# Designing a nanobody against a recombinase fragment

The target comes from a Streptosporangiaceae protein annotated as containing a resolvase/invertase-type recombinase catalytic domain.

Target sequence: MITDDMLHTVLRRRAAGERVHDIRKDLIIPTGKRKGGNPSPASIYRALAGYEKSQAYPESAEAARAEFAELRLATG

Starting nanobody: QVQLQESGGGLVQAGGSLRLSCVASGRSLSSAMMVWFRQAPGKERKFVAAIYRRGTFYAESVKGRFTISRDNAKNTVHLQMNSLKPEDTAVYYCHSLDLLSDEDYWGKGTQVTVSS

Backbone model:
Amino acid sequence: MITDDMLHTVLRRRAAGERVHDIRKDLIIPTGKRKGGNPSPASIYRALAGYEKSQAYPESAEAARAEFAELRLATG
Amino acid sequence: QVQLQESGGGLVQAGGSLRLSCVASGRSLSSAMMVWFRQAPGKERKFVAAIYRRGTFYAESVKGRFTISRDNAKNTVHLQMNSLKPEDTAVYYCHSLDLLSDEDYWGKGTQVTVSS
Repeated sequence: MITDDMLHTVLRRRAAGERVHDIRKDLIIPTGKRKGGNPSPASIYRALAGYEKSQAYPESAEAARAEFAELRLATG
Repeated sequence: QVQLQESGGGLVQAGGSLRLSCVASGRSLSSAMMVWFRQAPGKERKFVAAIYRRGTFYAESVKGRFTISRDNAKNTVHLQMNSLKPEDTAVYYCHSLDLLSDEDYWGKGTQVTVSS
């Protein structure tokens, strides 16, 4: 299972130009029957796809909520 | 065909500021990871800053001095560079990375020169 901390690490290191193949070797699965192992490249790409979908849909809602919060602080 | 075009480079004195822009054509940048890299003469290309959705990432050497931002309406990414130092002198490259397909694109670069 790809944790949020593992996903953030993937994002940061991909930004720096590192490949998934190299990043996965430093990631440790924290629970389950694969505890202690490295996540597979497939599981990393599935986690990225899930993250992308969550950012695509709630991104608009998140931006709207952030804009409303900022506006309330300025007026209130 | 995706094309990335950097602008805003130039000559500036140490302590000065520059604002780089990277404009994309042929594809929206909103879902891409957008990255700035730089390459000094004779050295390897090095990571500077990245933006993906609302998240930002910075190399330690530029943290607090540089700010990356994105304007999706203009399909543009910016790098605001403050408190510039001679060691910031390099060609700065804009890079677009699709995290799912690993498809990536590079701009041609813009020269930044910081004199002492």

Each chain is numbered sequentially, without an antibody numbering scheme. All structures and binding changes here are computed, not measured: they reflect how a structure prediction model rates each variant's interface.

The nanobody sits against a helical surface. Its M33, V35 and framework residues F37 and F47 cover the target's L11, A15 and A16. In CDR2, F57 lies against target H8, L11 and R12, while Y52 and R53 make polar contacts with target E52. In CDR3, L97, L99 and L100 span target R14, L48 and A49, and D102 engages target R14 and Y45.

Replacements always refer to the nanobody. Each design is made from, and compared with, the best design so far, initially the starting one.

## M33I + R53L

M33I + R53L is predicted to bind much more weakly. M33 rests against target L11 and A15, while R53 forms a salt bridge with target E52 and touches Q55. Isoleucine is shorter and more branched than methionine, and leucine carries no charge. Either change could matter, but the model cannot place this variant reliably.

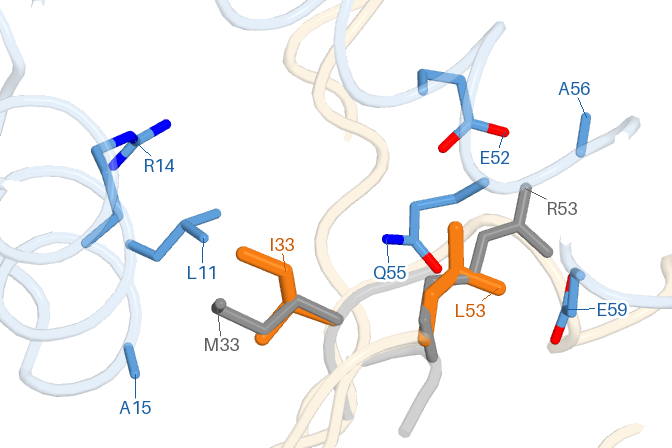
M33I + R53L overlaid on the earlier pose near target L11, A15 and E52, with old side chains gray, new ones orange and target residues blue. These views use one predicted model apiece and draw its polar contacts as dashes; the text counts only contacts that most of the models share.

## S31N + Y52W + D102L

S31N + Y52W + D102L is expected to hurt badly, leaving no dependable pose. S31 only grazes the target. Y52, however, touches target L11 and Y51 and hydrogen-bonds to E52, and tryptophan lacks its hydroxyl. Leucine cannot reproduce D102's salt bridge to target R14 or its hydrogen bond to Y45.

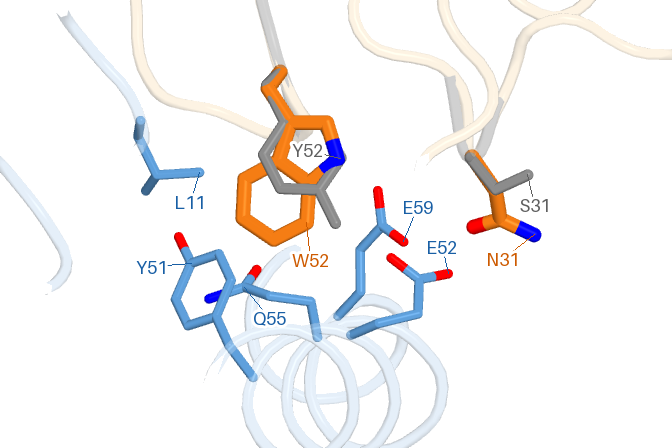
Y52W and S31N on the earlier pose, beside target L11, Y51 and E52.

## S31G + L99K

S31G + L99K is predicted to be strongly deleterious, and its placement is uncertain. L99 lies against target R14 and L48. Lysine would bring a positive charge beside that arginine, a plausible penalty, although glycine may also loosen CDR1.

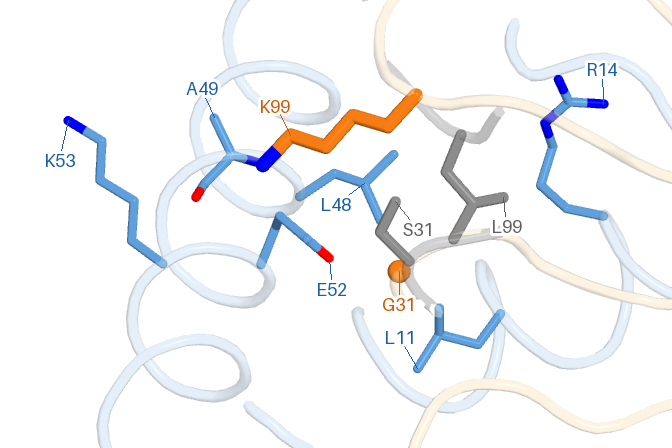
L99K and S31G on the earlier pose, with target R14, L48 and E52.

## Y52F + F57Y + D102S

Y52F + F57Y + D102S is inferior by the score, and the nanobody docks differently. F52 now meets target A64 and E67. Y57 leaves target H8, L11 and R12 for A63 and A66, and hydrogen-bonds to E67. S102 touches target R46 and A49, with a backbone hydrogen bond to K53. Losing the polar anchors at nanobody positions 52 and 102 may permit this move.

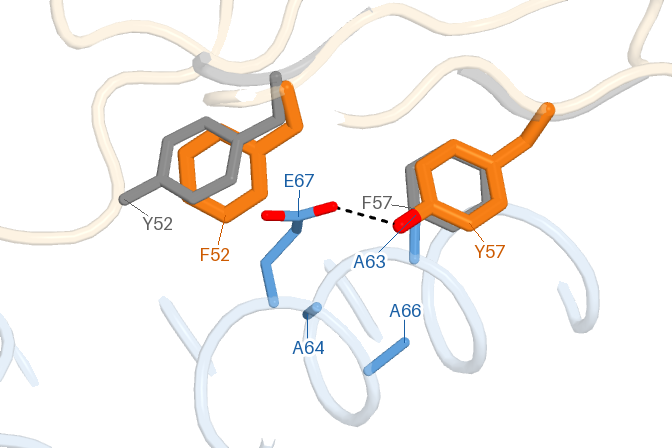
F57Y and Y52F near target A63, A64, A66 and E67, with the old binder overlaid on the new pose.

## S31Y + Y52R

S31Y + Y52R is predicted to destabilize the complex severely. Arginine could in principle pair with target E52, but it gives up the ring that lies against target L11 and Y51. The added bulk at nanobody position 31 may also interfere. No reliable pose emerges to separate these possibilities.

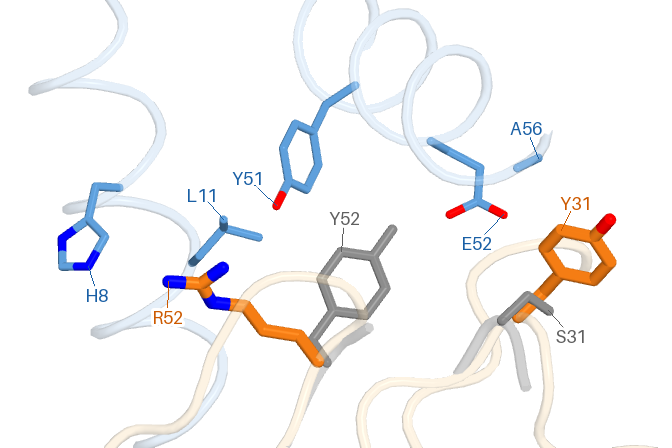
Y52R and S31Y on the earlier pose, near target L11, Y51 and E52.

## R53L + F57L + L99S

With R53L + F57L + L99S, predicted binding is far weaker and the docking unresolved. The design removes the charge facing target E52, the ring over H8, L11 and R12, and most of the side chain against R14 and L48. The losses may add up.

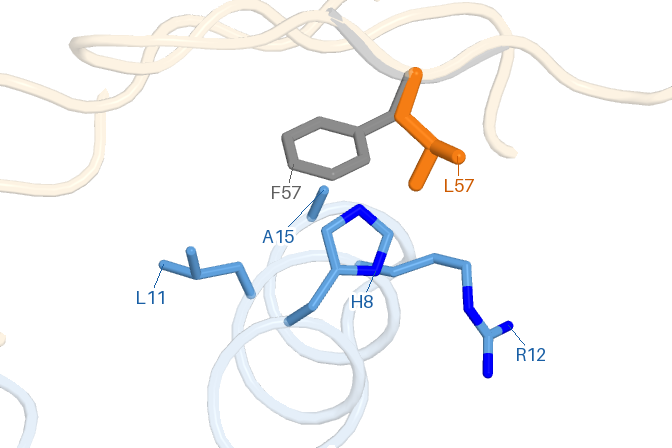
F57L on the earlier pose, facing target H8, L11, R12 and A15.

## S31T + R54H + F57N

S31T + R54H + F57N is expected to hurt greatly, with no trustworthy pose. S31 is peripheral, and R54 only brushes target E62, A63 and A66. F57 is the likeliest source of the loss, since a small polar asparagine is a poor substitute for a ring covering target L11.

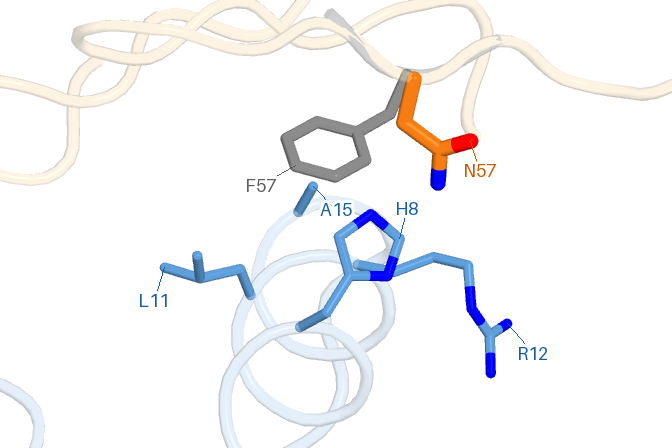
F57N on the earlier pose, with target H8, L11, R12 and A15.

## Y52R + F57L + L99D

Y52R + F57L + L99D is far inferior by the score and cannot be placed with confidence. Both aromatic rings around target L11 disappear. Aspartate at nanobody position 99 might attract target R14, but it would offer little nonpolar surface to L48.

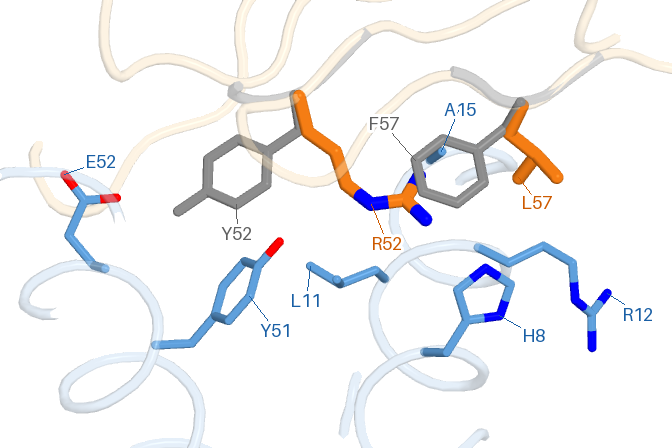
Y52R and F57L on the earlier pose, around target L11, R12, Y51 and E52.

## V35I + R54Y + L99I

V35I + R54Y + L99I is predicted to bind much more weakly, without a settled pose. Two replacements are conservative, yet isoleucine adds bulk where V35 meets target A15 and moves the branch point where L99 meets R14 and L48. Shape may matter here, though the peripheral R54Y cannot be excluded.

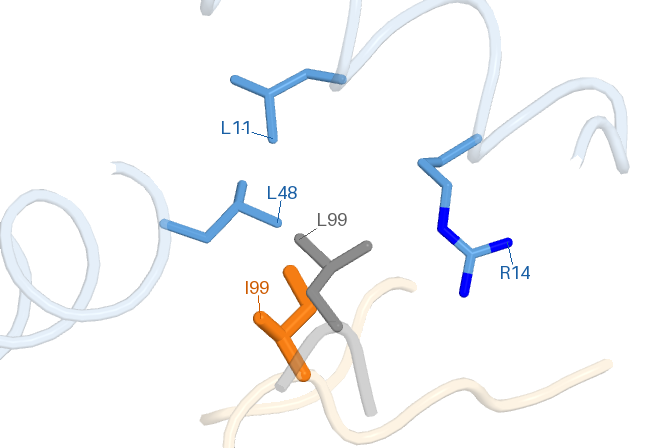
L99I on the earlier pose, beside target L11, R14 and L48.

## R53I + L97T + D102M

R53I + L97T + D102M is predicted to be highly deleterious, and the model finds no convincing arrangement. Both salt bridges, to target E52 and R14, become impossible. Threonine also shortens the side chain that L97 lays against target R14, so that arginine may lose polar and nonpolar support together.

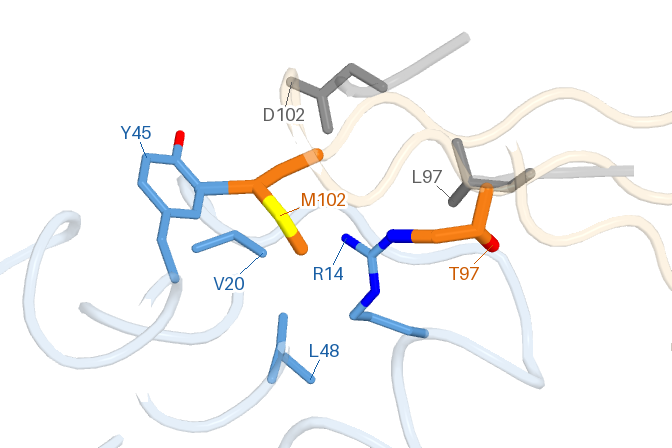
D102M and L97T near target R14, Y45 and L48.

## Y52L + D102N

Y52L + D102N is expected to destabilize the complex greatly, and the pose is unreliable. Leucine cannot hydrogen-bond to target E52. Asparagine keeps aspartate's shape but not the charge that pairs with target R14. Preserving hydrophobicity at one position and size at the other appears insufficient.

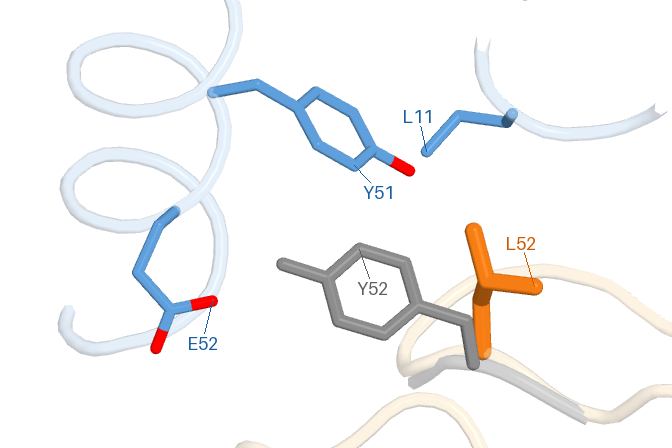
Y52L on the earlier pose, next to target L11, Y51 and E52.

## S31R + A32D

S31R + A32D is predicted to bind more tightly and becomes the best design so far. R31, like the serine before it, only grazes target E52, and position 32 makes no steady contact before or after. A positive charge near that glutamate could help, but the contacts do not establish a cause. Both replacements carry forward.

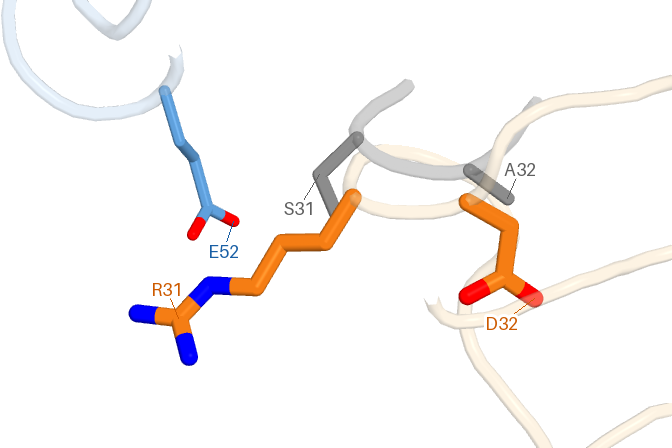
S31R and A32D, with target E52.

## L99Y + D102A

L99Y + D102A is expected to hurt severely and yields no dependable placement. Tyrosine may be too large for L99's place against target R14 and L48, while alanine removes D102's polar bonds to R14 and Y45. Both replacements alter the surroundings of the same target arginine.

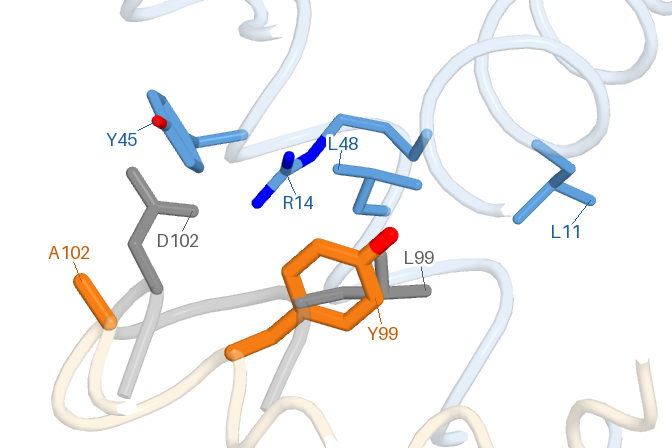
L99Y and D102A on the earlier pose, around target R14, Y45 and L48.

## R53F + T56L + D98N

R53F + T56L + D98N is predicted to be beneficial, and all three replacements join the best design so far. F53 keeps the arginine's contact with target E52 and Q55 but loses the salt bridge, which is therefore dispensable in this background. A flat ring may suit this helix face. Positions 56 and 98 make no steady contact before or after, but either could contribute indirectly.

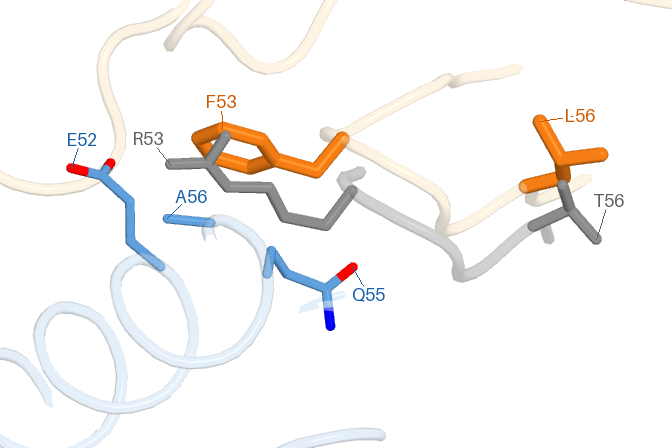
R53F and T56L beside target E52, Q55 and A56.

## S28D + D104S

S28D + D104S is predicted to be neutral and is not kept. Neither position has a steady contact with the target, before or after. Moving a negative charge between two such sites plausibly leaves the interface much as it was.

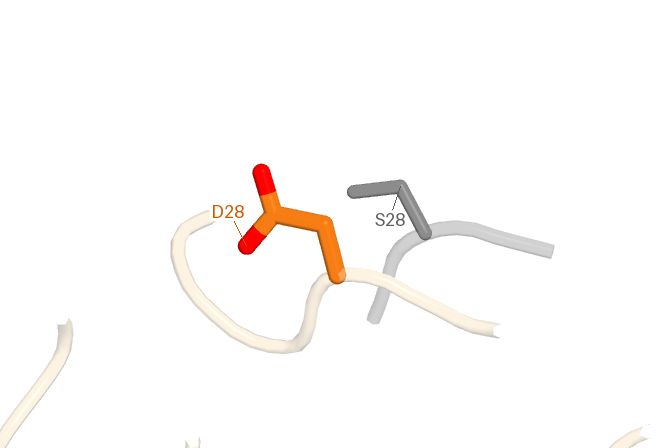
S28D, with no target residue close enough to be drawn.

## M33I + A50R

M33I + A50R is much inferior by the score, and the pose shifts. I33 loses methionine's contacts with target L11 and A15, while R50 presses against A15, which alanine only brushed. Nanobody F47 leaves target A15 and A16, and Y52 trades target L11 for Q55. New contacts from nanobody N98 to target R14 and from L99 to L11 do not compensate. The long arginine may wedge the surfaces apart.

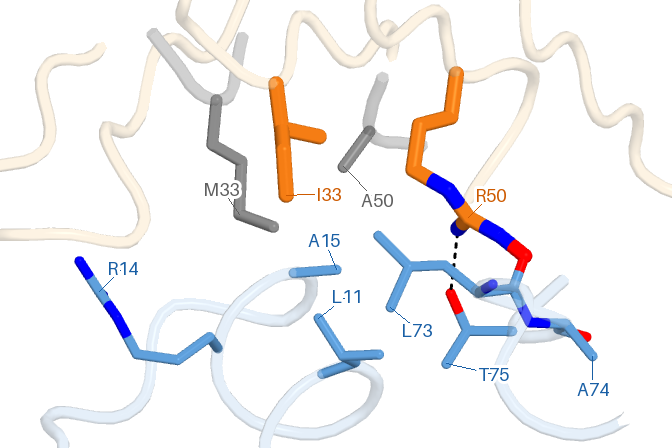
M33I and A50R near target L11, R14 and A15.

## L29I + G55P + D104S

L29I + G55P + D104S is expected to help and is carried forward as the best design so far. None of the new residues steadily contacts the target, and G55's faint contact with target Y51 and Q55 disappears. Elsewhere, nanobody Y52 gains packing against target E52 and F57 against H8, while M33 and Y52 lose target L11 and F47 loses A16. Proline may stiffen CDR2, but no replacement is tested alone.

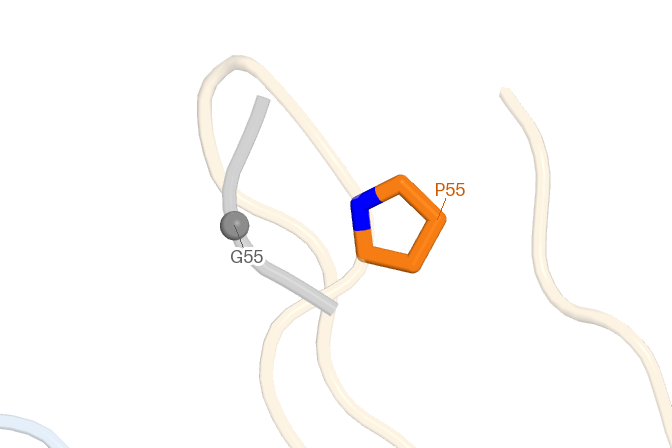
G55P with the old binder overlaid on the new pose and no target residue near enough to draw.

## F53E + L56R + L97I

F53E + L56R + L97I is predicted to destabilize the complex strongly. F53 covers target E52, Q55 and A56, whereas E53 retains Q55 but puts a negative charge close to E52. That target glutamate loses its hydrogen bond from nanobody Y52 and the salt bridge that R31 forms in the best design so far, so repulsion is a likely cause. R56 loses a faint contact with target Y51, and I97 still meets R14. Nanobody M33 and F47 regain target L11 and A16 without rescuing the design.

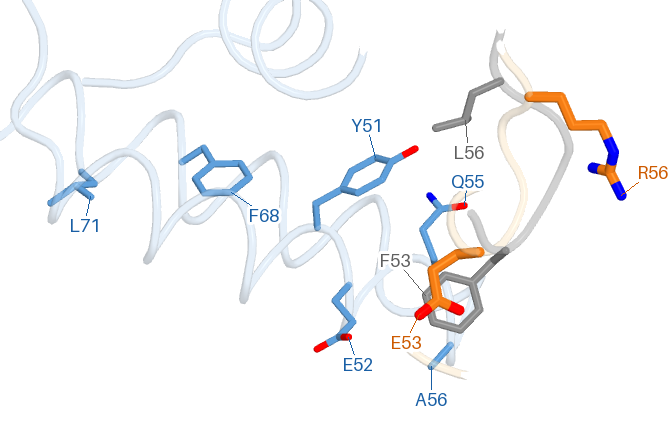
F53E and L56R near target Y51, E52, Q55 and A56.

## R31E + M33L + Y52V

R31E + M33L + Y52V is predicted to bind far more weakly, with no reliable pose. Glutamate reverses the charge that R31 pairs with target E52. Valine removes Y52's hydrogen bond to that residue and its ring against target Y51, while leucine reshapes the contact with A15. The two changes facing target E52 are plausible causes.

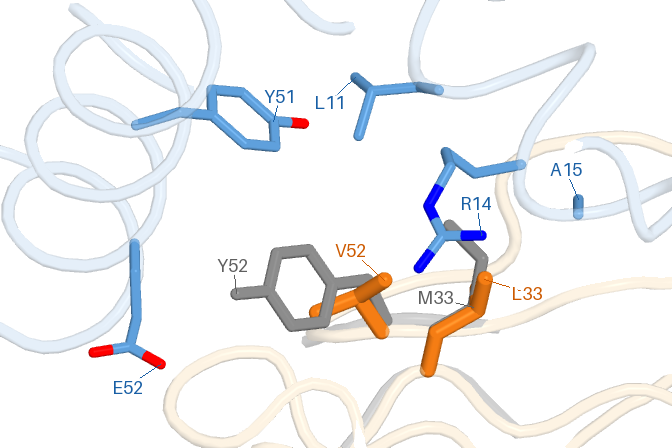
M33L and Y52V on the earlier pose, with target A15, Y51 and E52.

## The final design

The best design overall carries L29I + S31R + A32D + R53F + G55P + T56L + D98N + D104S. It is predicted to bind far more tightly than the start, with a confidently modelled interface.

Final nanobody: QVQLQESGGGLVQAGGSLRLSCVASGRSISRDMMVWFRQAPGKERKFVAAIYFRPLFYAESVKGRFTISRDNAKNTVHLQMNSLKPEDTAVYYCHSLNLLSDESYWGKGTQVTVSS

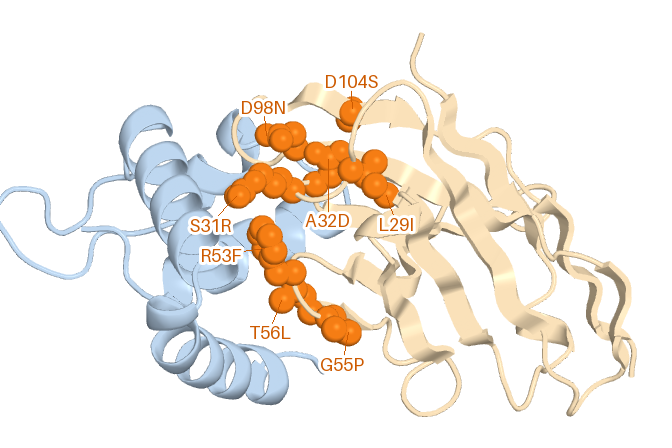
The final complex, with the target pale blue, the binder pale orange and side chains that differ from the start as orange spheres.

## What the target wants from a binder

The predictions favor three features, each inferred from combined replacements. Around target E52, they favor nanobody R31 for a salt bridge, Y52 for a hydrogen bond and a ring against target Y51, and F53 to cover the helix through Q55 and A56.

Around target R14, they favor an acid at nanobody position 102, which also hydrogen-bonds to target Y45. Leucines at 97, 99 and 100 supply nonpolar contact across target R14, L48 and A49.

Around target A15 and A16, they favor the close nonpolar fit of nanobody M33, V35, F37 and F47, with F57 extending over target H8, L11 and R12.

Every design that replaces M33, Y52, F57, L99 or D102 is predicted to bind more weakly, even with similar side chains. The predictions argue against acids facing target E52, loss of the charge paired with target R14, and added bulk over target A15. They favor keeping this core and varying its rim and the loop residues that support it.